Side chain swaps in a minibinder for an Enterococcus faecalis HNH protein

The target is an HNH endonuclease signature motif containing protein from Enterococcus faecalis.

Target sequence, possibly a single domain: MITQERLKELLEYNPETGQFTNKILRGRLKVGAFAGTLRSDGYIQIRLDKKAYYAQQLAFLYMTGKLPEEVDHINRVRSDNRWVNLRESNRQENSRNRKS

Starting minibinder: MESPRERFYRQADEYERLLAEYRRQARTDEERDGVAAVEQMIQYARQMVASPLTLDEVIEDALEAISKGFPKFKAAFEARRRQ

Predicted complex (target, then binder):
């Protein structure tokens, strides 16, 4: 599990665009290259050390220091990871009794 | 003959033309959200491909994601559309 400190060493997050970019050379990716790959279901995933993380969770870790279990996209567009479009879904736990 | 970057732009243009037709048909928020999600997928990929730092294999992966996501969008949209 990645820490906020490690994440900020590797990536820059722009909360106005929702995009992550590389801060350091990683493999073949240069500084400034976009971090993250588009999934066919619309989510953006970012590989760090060959592990995949959801971009919206990394945005919360970056901004708050805590990695949330679930993040909602307010406008329901899964690739739109602008900070103002992200909401932690813990507020719905009272009614979220979603049976696993 | 056709490079991965050239193929990406050609196919992305075609997906956008098809998507425009679905956008015209969309009536509900759910349908509009589905169209917007695919538009954002293509826009994200275009930004990535526009960078000269992007490797051919990354371009091919982006196109593959769109090529797999578009049929799923289409099937869901058409299943909800019942005249």
């Amino acid at each position: 599990m990645i820490t906020q400190e490690r994440l900020k060493e590797l990536l820059e997050y722009n909360p106005e665009t929702g995009q992550f970019t590389n801060k350091i050379l990683r493999g073949r990716l240069k500084v400034g290259a976009f971090a993250g790959t588009l999934r066919s279901d619309g989510y953006i995933q970012i590989r760090l050390d060959k592990k995949a993380y959801y971009a919206q969770q990394l945005a919360f870790l970056y901004m708050t220091g805590k990695l949330p279990e679930e993040v909602d996209h307010i406008n329901r567009v899964r690739s739109d990871n602008r900070w103002v479009n992200l909401r932690e879904s813990n507020r719905q736990e009272n009614s979220r009794n979603r049976k696993s | 003959m056709e490079s991965p970057r050239e193929r990406f732009y050609r196919q992305a243009d075609e997906y956008e033309r098809l998507l425009a037709e679905y956008r015209r048909q969309a009536r509900t928020d759910e349908e509009r959200d589905g169209v917007a999600a695919v538009e954002q997928m293509i826009q994200y990929a275009r930004q990535m491909v526009a960078s000269p730092l992007t490797l051919d294999e990354v371009i091919e992966d982006a196109l593959e994601a769109i090529s797999k996501g578009f049929p799923k969008f289409k099937a869901a949209f058409e299943a909800r559309r019942r005249q």

Nothing here was measured: every structure and every effect on binding is a computed prediction.

Does A65V disrupt the binder's association with the target? Yes, association is predicted to suffer. A65, on the binder's third helix, rests against target L38, and with valine there the binder can no longer be placed reliably. Valine branches close to the backbone and may need more room than this spot offers. The starting design stays.

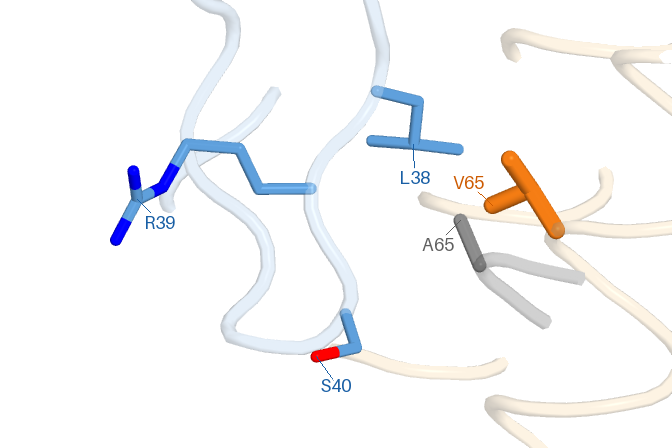
A65V, with the old side chain in gray, the new one in orange, and target L38, R39 and S40 in blue. Each close-up shows one of several predicted models, with close polar atoms joined by dashes; a bond that most other predictions lack is treated as absent in the text.

Will the target be bound less tightly after A65M? Yes, far less tightly, by prediction. Methionine is unbranched and flexible, yet this mutant's placement is also uncertain. Since both larger residues do worse, size seems a likelier problem than branching beside target L38. Alanine stays.

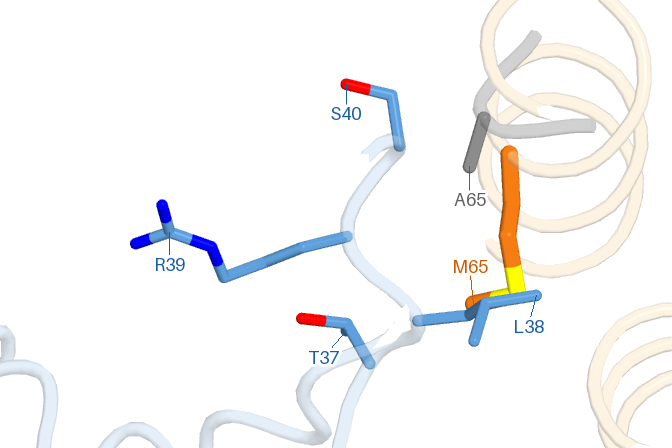
A65M laid onto the earlier design's pose, with target T37, L38, R39 and S40.

Does Q47N+K68Q+K72R weaken or strengthen binding to the target? It strengthens predicted binding. On the binder's second helix, the shorter N47 gives up a hydrogen bond to target Q19 and only grazes Q19 and F34. On its third helix, position 68 brushes target S40 before and after, while R72 turns lysine's faint contact with that serine into a hydrogen bond. The swaps arrive together, so none can claim the credit, and all three enter the best design so far.

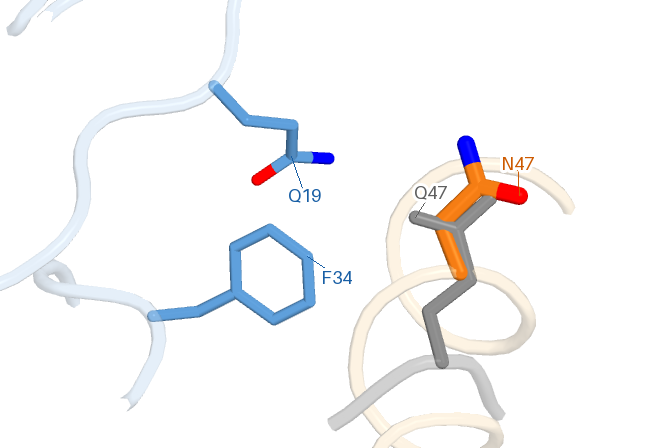
Q47N beside target Q19 and F34.

Does M41A disrupt association with the target? Yes, the modelled association is weaker. M41, on the binder's second helix, lies against target S40 and G42, whereas alanine contacts target L38. The hydrogen bond from binder R72 to target S40 also disappears. Methionine's length probably lets it reach a surface that alanine cannot, and it is retained.

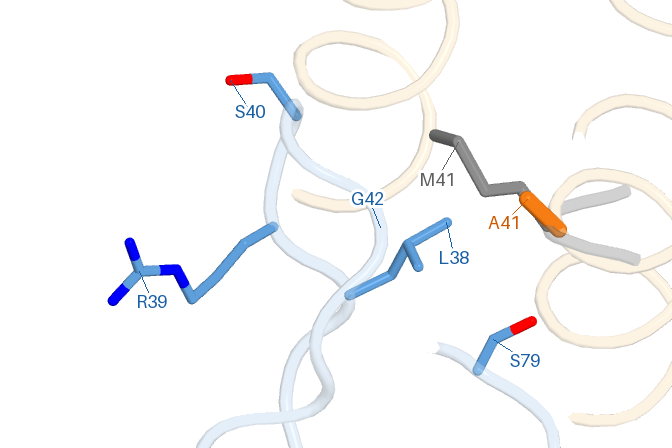
M41A among target L38, R39, S40, G42 and S79.

Will the target be held less tightly after L55I? No, about equally tightly in the prediction. L55, in a binder loop, leans on target R28. Isoleucine only skims that arginine, and binder M41 loses its packing against target S40, but neither change seems to cost much. With nothing gained, leucine stays.

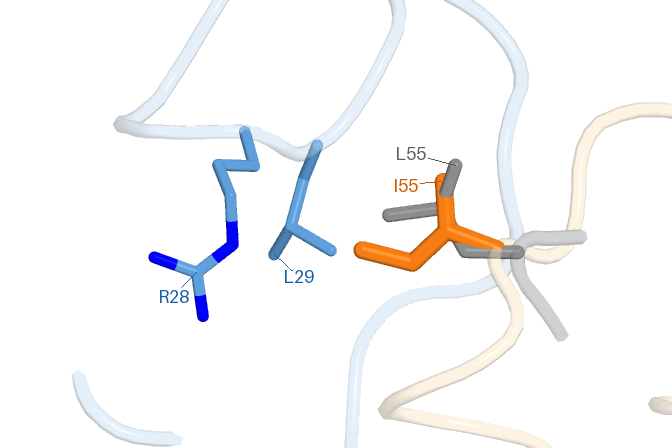
L55I next to target R28 and L29.

Does L53A weaken or strengthen binding? It weakens computed binding. In the same binder loop, L53 covers target G32 and A33, while alanine reaches only A33. Such small target residues leave the backbone accessible, and leucine is plausibly long enough to lie across it. The swap is dropped.

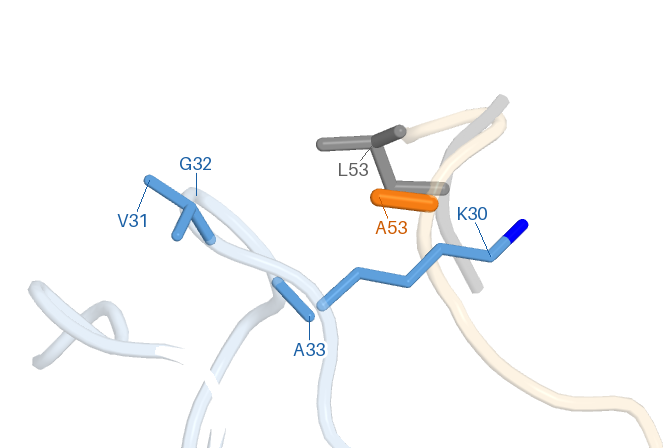
L53A facing target K30, V31, G32 and A33.

Does M48V disrupt the binder's association with the target? No, predicted association is essentially unaffected. Methionine and valine both sit against target F34 from the binder's second helix, which suggests that the aromatic ring accepts hydrophobic partners of different shapes. The best design so far keeps M48.

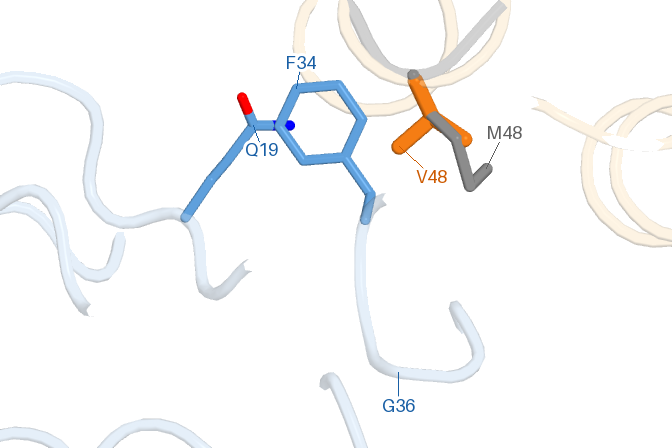
M48V with target Q19, F34 and G36.

Will the target be bound less tightly after P71A? No, it is predicted to be bound more tightly. Neither residue at this position in the binder's third helix makes lasting contact with the target, but nearby binder Q68 now settles against target S40. Proline lacks the backbone amide hydrogen that helices use for hydrogen bonding, so alanine may help indirectly by making the helix more regular. The swap is carried forward.

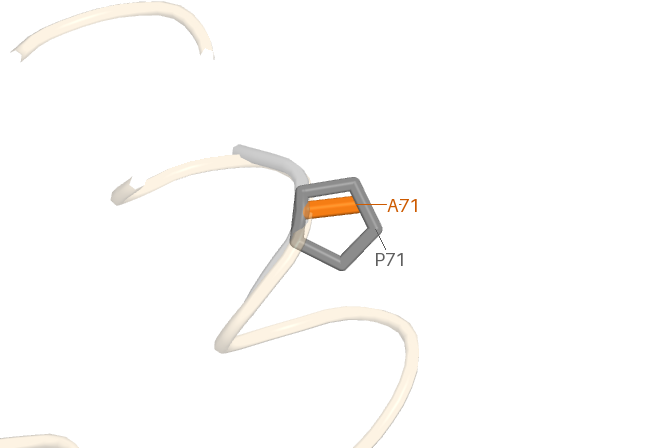
P71A, with no target residue near enough to draw.

Does S51K+A65K+I66K weaken or strengthen binding? It greatly weakens predicted binding. Beforehand, binder loop residue S51 has no consistent target partner, binder A65 nestles against target L38 and R39, and binder I66 just reaches L38. The mutant has no dependable placement from which to read new contacts. A long, charged lysine at 65 fits the crowding suspected earlier, although the other swaps may contribute. None is kept.

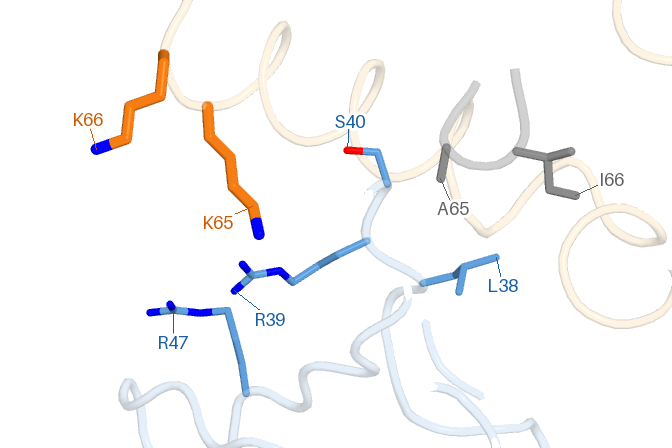
A65K+I66K laid onto the earlier design's pose, with target L38, R39, S40 and R47.

Does E57H disrupt association? No, computed association hardly changes. E57, on the binder's third helix, forms a salt bridge with target R28, and histidine leaves only a glancing contact. The charge pair may be worth little, as often happens where water competes for both partners. Glutamate stays.

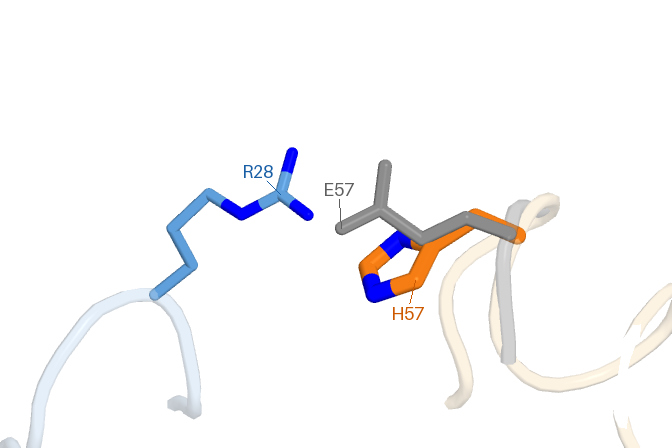
E57H beside target R28.

Will the target be bound less tightly after Y44I? Yes, much less tightly, according to the prediction. Y44, on the binder's second helix, presses against target L38 and I44, while the new isoleucine meets target S79 instead. Binder D33 also loses its salt bridge to target R76, and binder M48 its packing against target F34. These wider losses suggest that the broad tyrosine ring helps seat the whole helix. Tyrosine is retained.

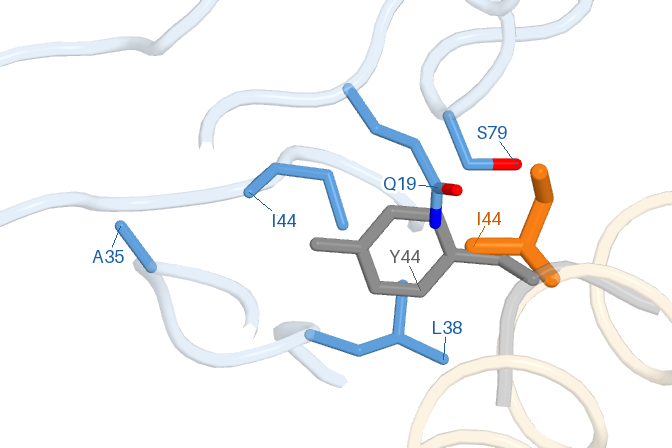
Y44I among target Q19, A35, L38, I44 and S79.

Does I66L weaken or strengthen binding? Neither; modelled binding is steady. Leucine on the binder's third helix makes fuller contact with target L38 than isoleucine does, and binder Q40 gains packing against target S79. The added contacts bring no clear benefit, so the best design so far keeps I66.

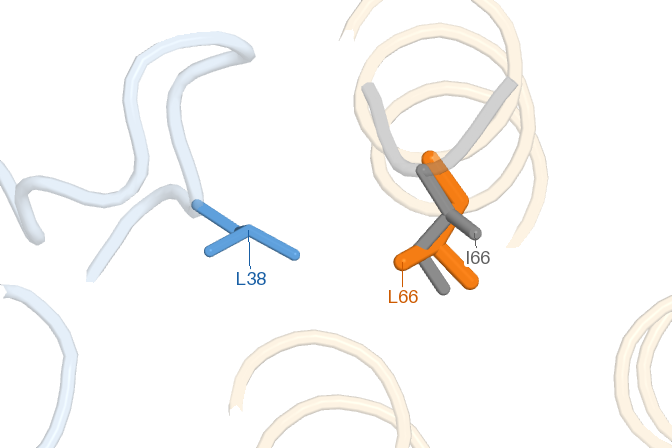
I66L next to target L38.

Does Q40H disrupt the binder's association with the target? No, association is predicted to be strongly promoted. Q40, on the binder's second helix, lies against target V77 and D80. Histidine keeps both contacts and adds packing and a hydrogen bond with target S79. Its flat, polar ring probably suits a target loop that mixes hydrophobic and polar groups. This mutant becomes the best design so far.

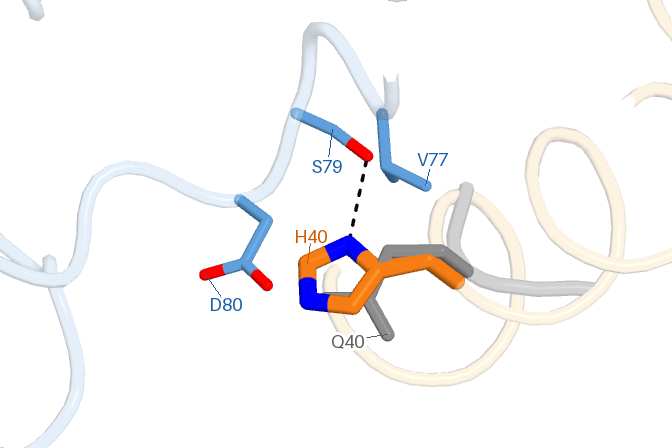
Q40H with target V77, S79 and D80.

Will the target be held less tightly after Y44I+N47A+L53D? Yes, a looser hold is expected. Binder position 44 exchanges target L38 for F34 while keeping target I44. Binder N47, which by now rests on F34, becomes an alanine that only brushes target Q19 and F34. Binder position 53 leaves target G32 and A33 to lie against target K30 and form a salt bridge with it.

Elsewhere, binder M48 gains contact with target L38, and binder Q68 a hydrogen bond to target S40. The new interactions apparently cannot make up for those lost. That agrees with the earlier single swaps at 44 and 53, though the blame cannot be divided here. The mutant is set aside.

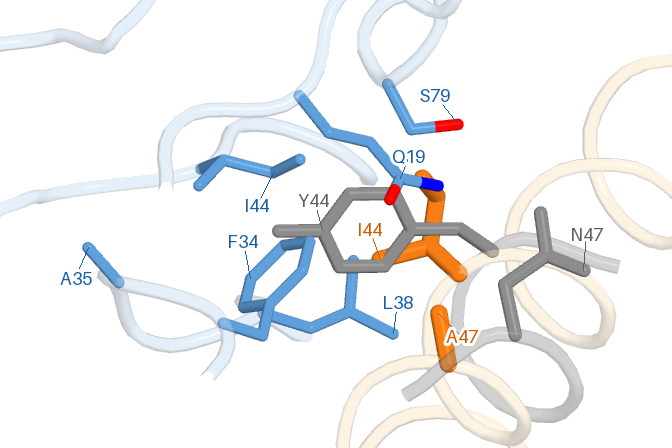
Y44I+N47A among target Q19, F34, A35, L38, I44 and S79.

Does R72K weaken or strengthen binding? Neither; predicted binding stays about level. Restoring the binder's original lysine reduces the hydrogen bond with target S40 to a light touch. That bond therefore looks dispensable in this design, a reason for caution about crediting it with the earlier gain from Q47N+K68Q+K72R. Arginine remains.

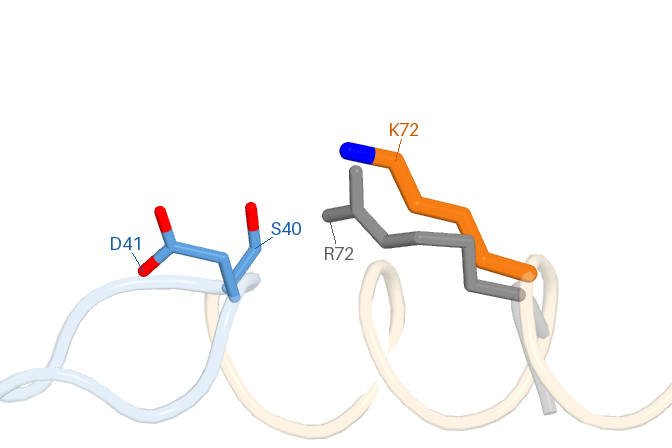
R72K near target S40 and D41.

Does L53F disrupt association with the target? Yes, computed association is weakened. Phenylalanine in the binder loop keeps leucine's contacts with target G32 and A33 and adds target K30, so the contacts alone don't explain the loss. With alanine also worse, leucine's size and shape may simply fit better. The swap is not kept.

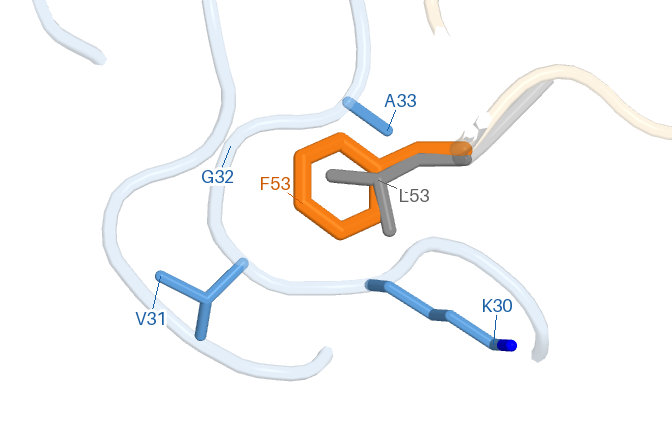
L53F facing target K30, V31, G32 and A33.

The best design overall carries Q40H+Q47N+K68Q+P71A+K72R. It is predicted to bind far better than the starting design, and its interface is modelled with confidence.

Final sequence: MESPRERFYRQADEYERLLAEYRRQARTDEERDGVAAVEHMIQYARNMVASPLTLDEVIEDALEAISQGFARFKAAFEARRRQ

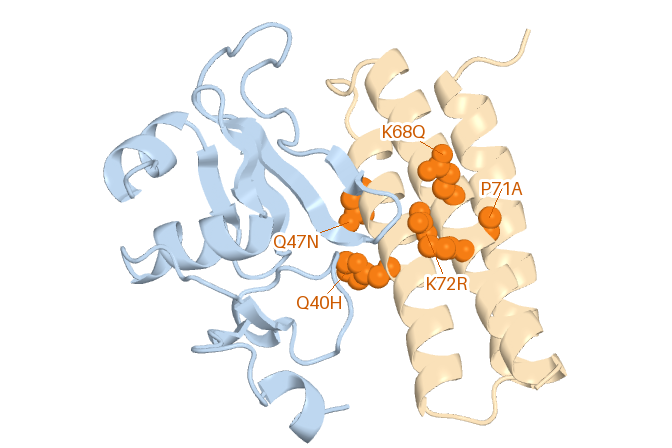
The whole final complex, with the target in pale blue, the binder in pale orange, and side chains that differ from the start as orange spheres.

The predictions favor a binder whose second helix carries much of the interface: histidine at 40 to pack and hydrogen bond at the target loop around S79, a long methionine at 41 across target L38, S40 and G42, and a tyrosine ring at 44 against target L38 and I44. Beyond that helix, they favor leucine at binder position 53 over target G32 and A33, a small alanine at 65 against target L38 and R39, and alanine over proline at 71. Binder N47, Q68 and R72 are supported only as a group.

There is some freedom at binder positions 48, 55, 57, 66 and 72, where the single swaps tried leave predicted binding about the same. The changes to avoid are enlarging 65, cutting 41 down to alanine, trading the ring at 44 for isoleucine, and making 53 either tiny or aromatic. An extra contact or salt bridge is not, by itself, a reason to expect tighter binding to this target.